# Fitting a nanobody to an acidic helix

An acidic protein surface poses a chemical problem: its carboxylates are well solvated, and a binder that covers them must make up for the water it displaces. The site here, on a tRNA synthetase RNA-binding protein, was a helix and its neighbouring loops, where glutamates and an aspartate lay among valines and leucines.

Target sequence: MTRRESSRATGQPPSQGSGAEETVEIREGTIRLGQLLKLASLVEDGVEAAELIRHGLVKVNGEIEERRGRQLGVGDSVEVNGQRVRLVPQS

Starting nanobody: QLQLVESGGGLVQAGGSLRLSCTASGSSYGMGWFRQGPGKEREFVAYIFVRRGITYYADSVKGRFTISRDNAKNTLYLQMNSLKSEDTAVYYCAALPDGADPGDYVWGKGTRVTVSS

Computed backbone of the complex, before any changes:
């Protein structure tokens, strides 16, 4: 879990990947879904993240995720409002 | 006490359009539309975060419904186009009051939409 300085930019903001796939770099370990959404600029704050998650508007690896504390690691993908990001290792 | 008043429901033929309105008595963090069809649980339709104006839709209505808000009038709208029989439901306006925990909505009484073939 990276409660790595929750609002600190430990990972990188999304970048365009091959084939228009966006990626977010994360440090070793995991990051909570709500923190990832803020890091990737998919939401502005924690209330927005919580609302999206509770309404089934966030998918992890293609499946609706309703837990804000869901742990994510390298290789996971998150989708909100047609925007998808894949978690990748820091380079 | 935040209060919500919906209007605009009615009977419409499949392929037709309706516009729902919901006037709020005060400010809110976000507002949305939910619906409950016959024999079904209430389900999310669309939501708007008031400050940024960012909107979200259930997959079943994307491309057909548009949520919007007139901030000066505290009025939320749902433009429903290309209506289908499965859109038949009671539509509820919901608002998240400023400072409330996520999910702690104030609800309207609902407005009925019936889509006939």
């Amino acid at each position: 879990m990276t409660r790595r300085e929750s609002s600190r930019a430990t990972g990188q903001p999304p970048s365009q990947g091959s084939g228009a796939e966006e990626t977010v770099e994360i440090r070793e370990g995991t990051i909570r879904l709500g923190q990832l959404l803020k890091l990737a600029s998919l939401v502005e704050d924690g209330v927005e993240a919580a609302e999206l998650i509770r309404h089934g508007l966030v998918k992890v690896n293609g499946e609706i995720e309703e837990r804000r504390g869901r742990q994510l690691g390298v290789g996971d993908s998150v989708e909100v409002n047609g925007q998808r990001v894949r978690l990748v290792p820091q380079s | 006490q935040l209060q919500l008043v919906e209007s605009g429901g009615g009977l419409v033929q499949a392929g037709g359009s309706l516009r729902l309105s919901c006037t709020a008595s005060g400010s809110s963090y976000g507002m949305g539309w939910f619906r409950q069809g016959p024999g079904k649980e209430r389900e999310f339709v669309a939501y708007i975060f008031v400050r940024r104006g960012i909107t979200y839709y259930a997959d079943s209505v994307k491309g057909r419904f548009t949520i919007s808000r007139d901030n000066a009038k505290n009025t939320l709208y749902l433009q429903m186009n290309s209506l289908k029989s499965e859109d038949t439901a009671v539509y509820y306006c919901a608002a998240l009051p400023d400072g409330a925990d996520p999910g702690d909505y104030v609800w309207g009484k609902g407005t009925r939409v019936t889509v006939s073939s």

All structures and binding effects described here were inferred by computation, not observed. Residues are numbered sequentially along each chain, without an antibody numbering scheme.

In the starting model, the nanobody's first binding loop (CDR1) met target Asp45 and Val47, CDR2 faced target Glu44 and Glu48, and CDR3 lay against target Glu51 and His55. Each round mutated the working design, the best so far, and was judged against it.

Round 1. I54R, in CDR2, made predicted binding essentially no different. The isoleucine had no stable contact, whereas the arginine formed salt bridges with target Glu44 and Glu48. Meanwhile, binder Tyr47 lost its hydrogen bond to target Glu51. The new ion pairs may have only just repaid the cost of shedding water, and the mutation was not kept.

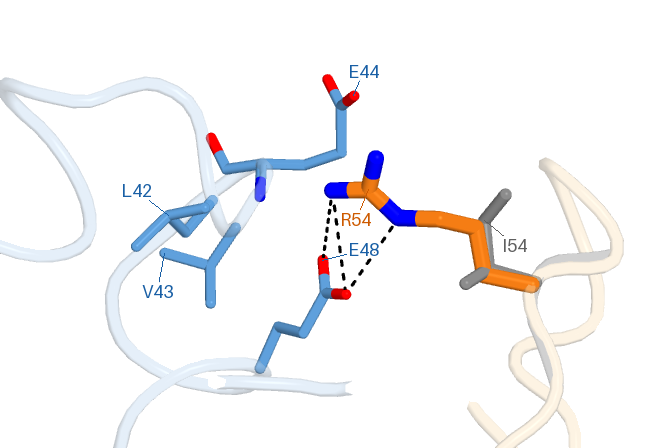
I54R beside target Leu42, Val43, Glu44 and Glu48, with the old side chain gray, the new one orange and target residues blue. Here and below, any dashes link polar atoms that lie close in one sampled model; the text goes by what most predictions agree on, which may be fewer bonds.

Round 2. The R52S variant was predicted to bind less strongly. In CDR2, Arg52 had rested against target Glu44 and paired with both that residue and Glu48, but the short serine only grazed Glu44. Binder Arg51 gained a salt bridge to target Asp45, while binder Tyr47 again lost its bond. The new bridge apparently could not replace the old pair, so Arg52 stayed.

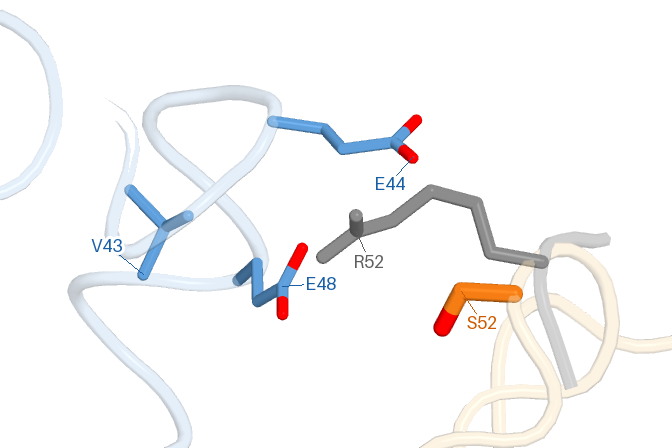
R52S with target Val43, Glu44 and Glu48.

Round 3. Next came G103L, in CDR3. Relative to the working design, modelled affinity was lowered. The glycine backbone had hydrogen-bonded to target Glu51, whereas leucine lost that bond and merely brushed target Arg54. Binder Pro102 also left target Ala50, and binder Tyr47 lost its bond. A bulky side chain probably hindered the loop's close approach, and glycine was retained.

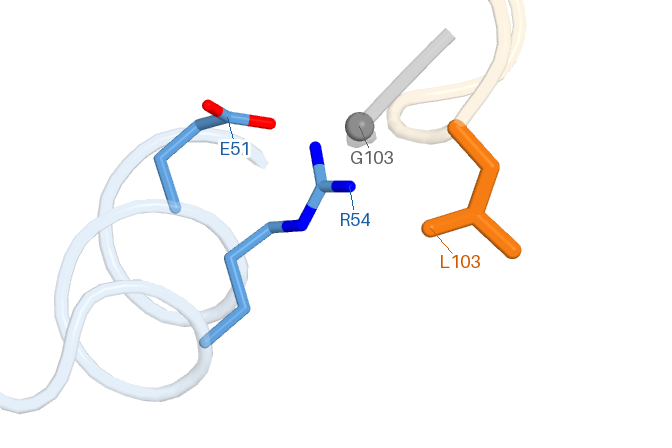
G103L with target Glu51 and Arg54.

Round 4. R52K and Y56M together made predicted binding much weaker. Binder Tyr56, just beyond CDR2, had hydrogen-bonded to target Glu48 and nestled against target Leu52, Leu57 and Asn81. Methionine has neither its ring nor its hydroxyl, while lysine keeps arginine's charge with fewer hydrogen-bond donors. The variant could not be placed reliably on the target, so new contacts were unknown, as was each mutation's share of the loss. Both were dropped.

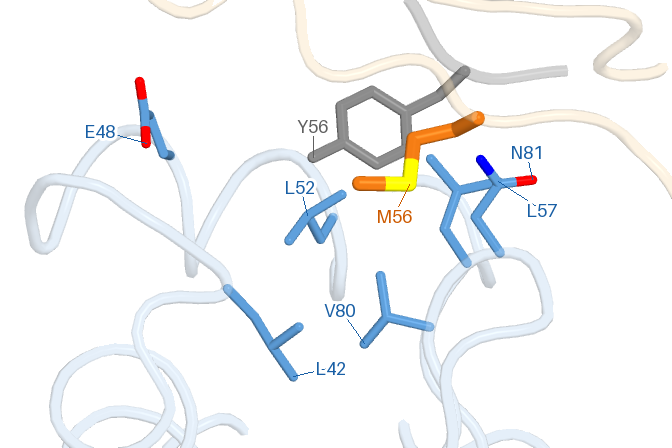
Y56M with target Glu48, Leu52, Leu57 and Asn81.

Round 5. The R52P variant was expected to bind less strongly and was set aside. No dependable bound arrangement emerged. Proline cannot reproduce the arginine's salt bridges to target Glu44 and Glu48, and its ring restricts the backbone, so either lost contacts or a distorted CDR2 could have been responsible.

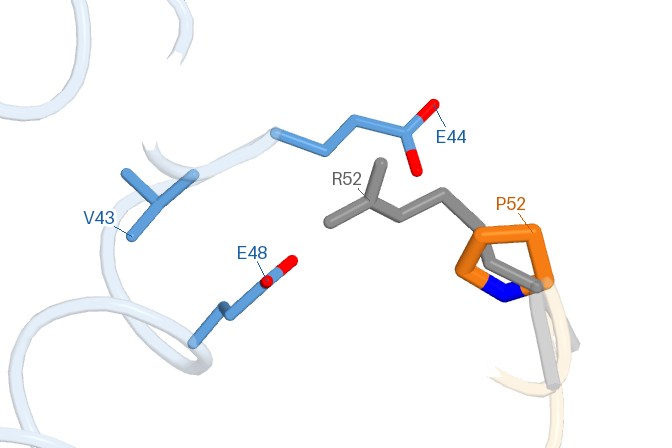
R52P, laid onto the earlier design's pose, with target Val43, Glu44 and Glu48.

Round 6. Y29K was combined with R52S, and computed affinity fell. In CDR1, lysine replaced the tyrosine's hydrogen bond to target Asp45 with a salt bridge and still lay against target Val47. Binder Ser52 touched target Glu44, but the arginine's salt bridges were gone. Binder Tyr47 and Tyr56 lost their hydrogen bonds, Tyr56 gained contact with target Val80, and binder Tyr105 no longer leaned on target His55. R52S had been unfavourable alone, so this said little about lysine. Neither was kept.

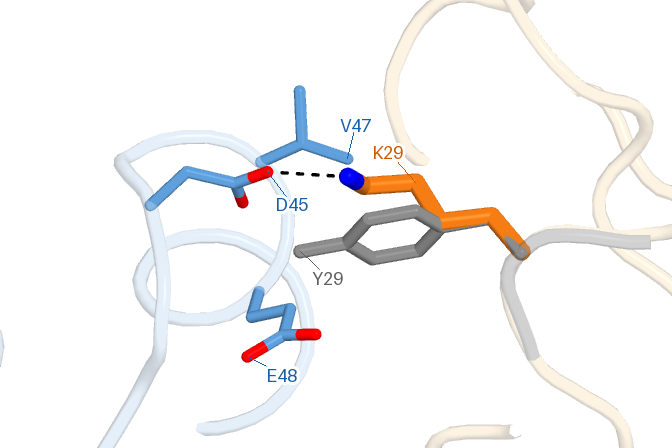
Y29K with target Asp45, Val47 and Glu48, the old binder laid onto the new pose.

Round 7. Y105F made modelled binding much weaker. This CDR3 tyrosine had pressed against target Glu51 and His55 and hydrogen-bonded to both. Phenylalanine lacks only the hydroxyl, yet the variant had no trustworthy placement on the target. That suggested the hydroxyl was a central polar anchor, and tyrosine stayed.

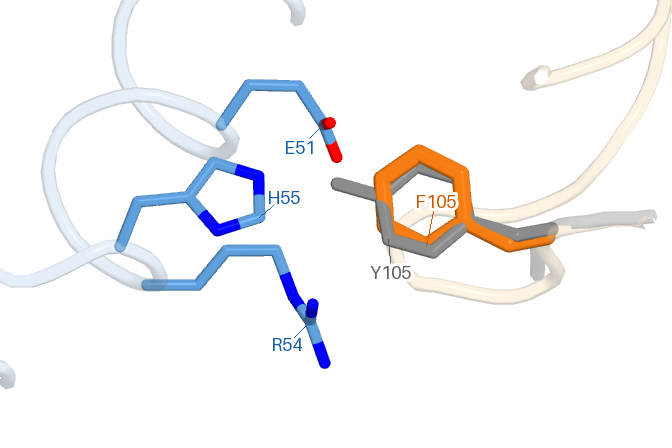
Y105F, laid onto the earlier design's pose, with target Glu51, Arg54 and His55.

Round 8. The Y29A variant was predicted to bind less strongly. Alanine kept neither the hydrogen bond to target Asp45 nor the contact with target Val47. The losses spread: binder Arg52 gave up its bridge to target Glu44, and binder Tyr47 and Tyr56 lost their hydrogen bonds. A large side chain here may have steadied the wider interface, and the mutation was discarded.

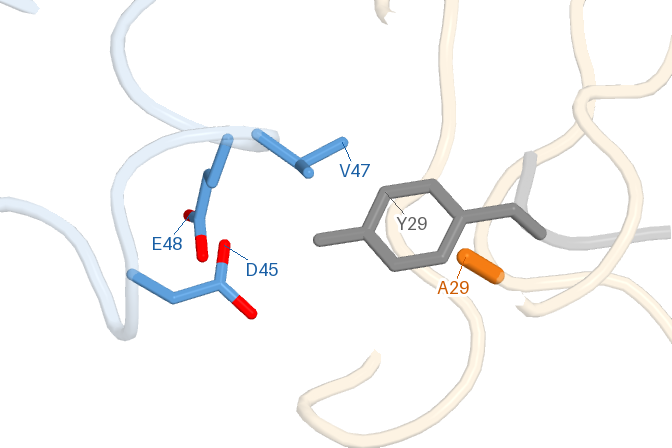
Y29A with target Asp45, Val47 and Glu48.

Round 9. With Y56H, expected affinity was lower than that of the working design. Histidine preserved the packing against target Leu52, Leu57 and Asn81 but not the hydrogen bond to target Glu48, and binder Tyr47's bond also disappeared. Tyrosine was retained. Its advantage was probably its length, which let it cover the leucines and reach the carboxylate at once.

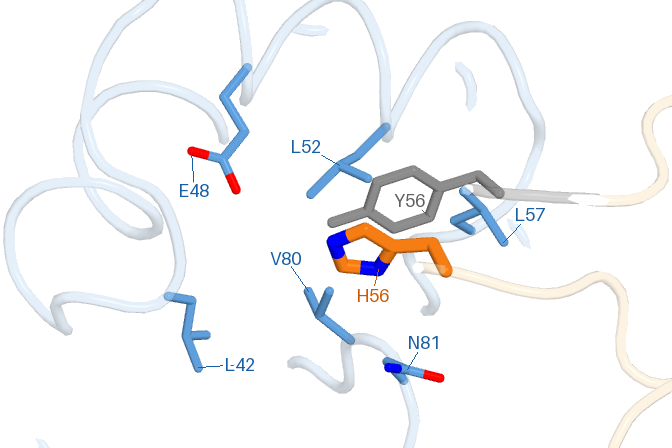
Y56H with target Glu48, Leu52, Leu57 and Asn81.

Round 10. R51N made no appreciable difference to predicted binding. This CDR2 arginine had only skimmed target Glu44, and asparagine found no lasting partner. A positive charge seemed dispensable here. Binder Tyr56 also lost its bond to target Glu48, a hint that this bond alone might not explain round 9. The working design was unchanged.

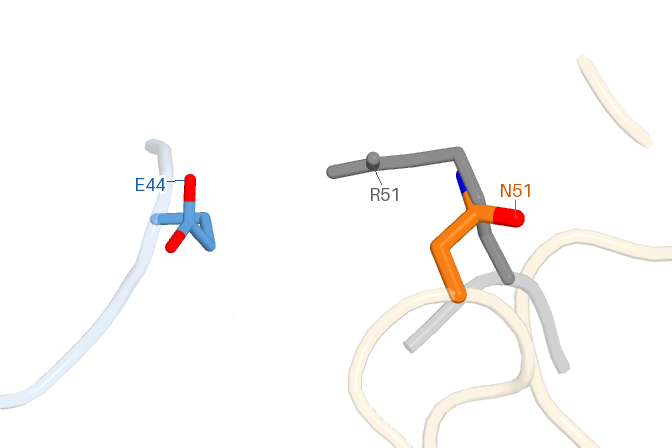
R51N with target Glu44.

Round 11. The Y29H variant was computed to bind about as strongly. Histidine gave up the hydrogen bond to target Asp45 but sat against both Val47 and Glu48 of the target, while binder Tyr47 lost its bond. Set beside the alanine result, this suggested that packing mattered more at position 29 than the hydroxyl did. Tyrosine remained.

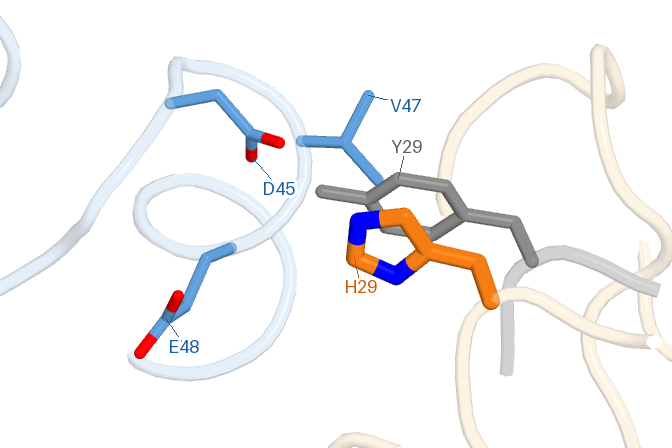
Y29H with target Asp45, Val47 and Glu48.

Round 12. Next came R52H. Relative to the working design, predicted affinity was raised. Histidine still rested on target Glu44 and exchanged the two salt bridges for a hydrogen bond to target Glu48. A compact, largely neutral ring may have reached that carboxylate, as serine had not, at less cost in water and flexibility than arginine. R52H entered the working design.

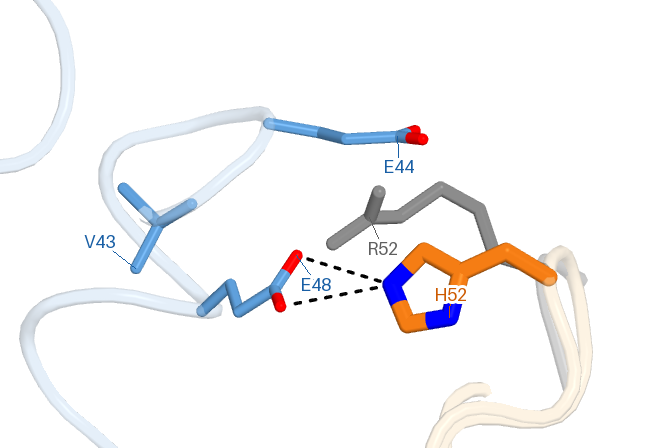
R52H with target Val43, Glu44 and Glu48.

Round 13. Y29K with G103I made computed binding much weaker. Binder Tyr29 had engaged target Asp45 and Val47, and binder Gly103 had bonded to target Glu51, but the variant's model was too uncertain to show what replaced them. Branched isoleucine may have disturbed CDR3, as leucine seemed to, although neither mutation was tested alone. Both were dropped.

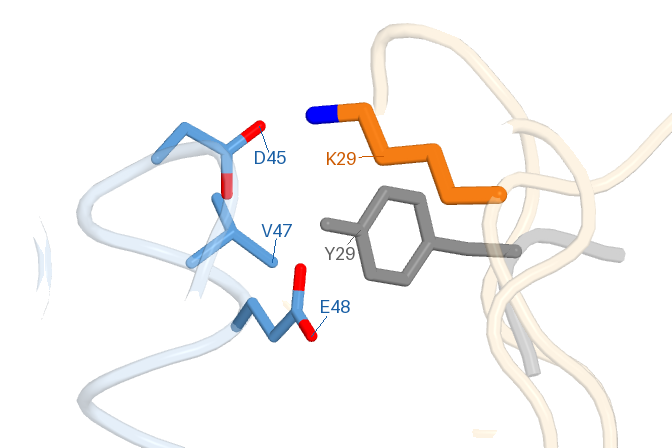
Y29K with target Asp45, Val47 and Glu48.

Round 14. The F49S variant was predicted to bind far less strongly. Binder Phe49, early in CDR2, had spanned target Glu48, Glu51 and Leu52 in the middle of the helix. With serine, no convincing complex was found. Glutamates have nonpolar stems, and the ring probably covered these and the leucine as a small polar residue could not. Phenylalanine stayed.

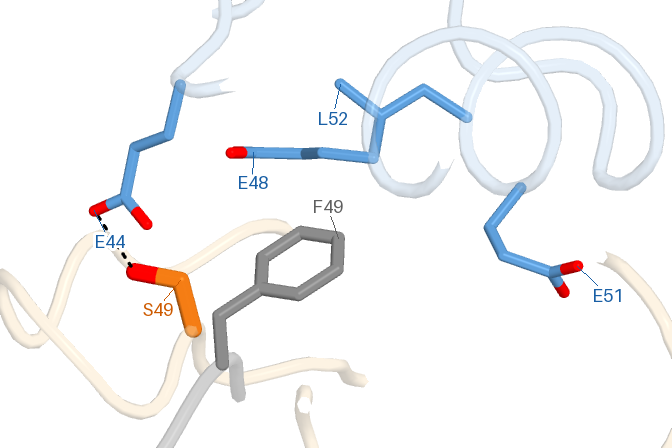
F49S with target Glu44, Glu48, Glu51 and Leu52.

Round 15. L96R and P102E were paired in CDR3, and modelled affinity fell sharply. The leucine had lain against target Glu51, and the proline against target Val47 and Ala50. The new side chains could not be located with confidence. Burying charges or loosening the loop might explain the result, but the two mutations' effects were inseparable, and neither was carried forward.

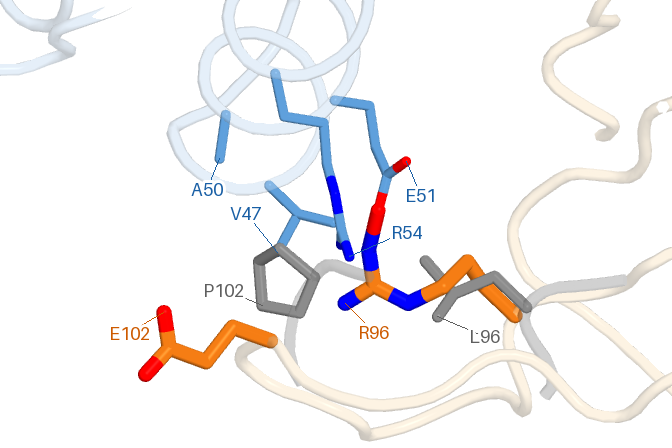
L96R and P102E with target Val47, Ala50, Glu51 and Arg54.

Round 16. V50I and I54R, both in CDR2, made predicted binding stronger. Position 50 had no persistent target contact before or after, and position 54 went from brushing target Asn81 to brushing target Glu48. These contacts did not explain the gain. I54R alone had been neutral, but that was before R52H, so neither mutation could take the credit. Both joined the working design.

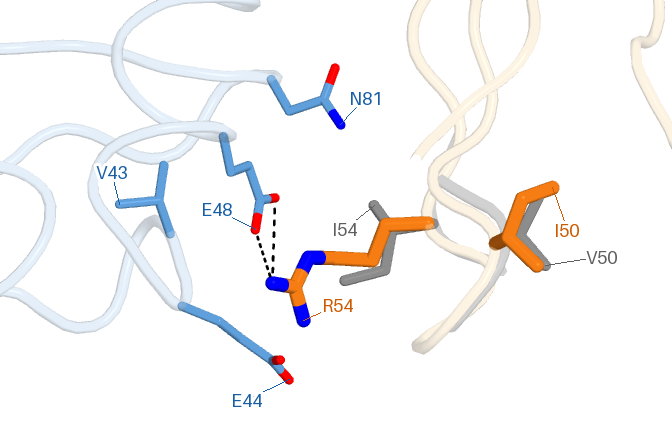
V50I and I54R with target Val43, Glu44, Glu48 and Asn81.

Round 17. The Y47N variant was expected to bind more strongly. By now this framework tyrosine, just before CDR2, made only glancing contact with target Glu51, and asparagine had no regular partner. The tyrosine's hydrogen bond had vanished even in neutral rounds, suggesting it was dispensable, though the contacts did not reveal why asparagine was better. Y47N was kept.

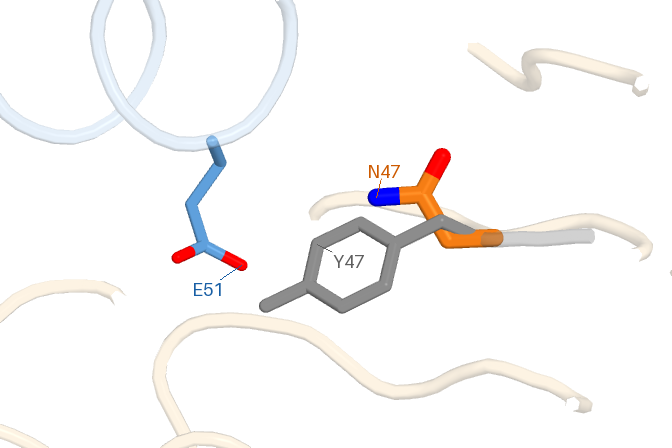
Y47N with target Glu51.

The best design carried Y47N, V50I, R52H and I54R, and was predicted to bind far more strongly than the starting nanobody.

Final sequence: QLQLVESGGGLVQAGGSLRLSCTASGSSYGMGWFRQGPGKEREFVANIFIRHGRTYYADSVKGRFTISRDNAKNTLYLQMNSLKSEDTAVYYCAALPDGADPGDYVWGKGTRVTVSS

In its confidently modelled interface, binder Arg54 formed salt bridges with target Glu44 and Glu48, and binder Arg51 paired with target Glu44. The backbones of binder Thr55 and Pro102 hydrogen-bonded to target Asn81 and Arg54, respectively. Three untested framework residues held their original contacts: Phe34 with target His55, Phe44 with target His55 and Leu57, and Asp59 with target Lys59.

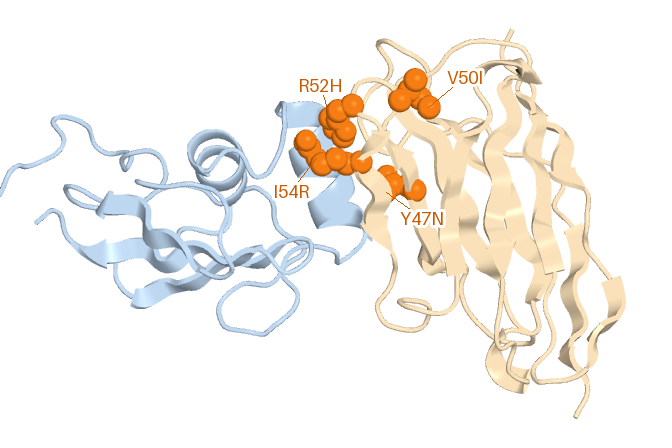
The final complex, with the target pale blue, the binder pale orange and the side chains that differ from the start as orange spheres.

For this target, the predictions favoured aromatic side chains laid along the helix, with well-placed hydrogen bonds to its glutamates. On the binder, that meant Phe49 for central packing, Tyr105 with its hydroxyl for target Glu51 and His55, and Tyr56 over the target's leucines. They also favoured histidine at 52, a ring such as tyrosine or histidine at 29, and glycine at 103, with Asn47 and the Ile50 and Arg54 pair helping for less evident reasons. They disfavoured small residues at 29, 49 or 52, bulk at 103, and charging Leu96 and Pro102 together. Acidic as the site was, extra positive charge was no dependable route to better predicted binding.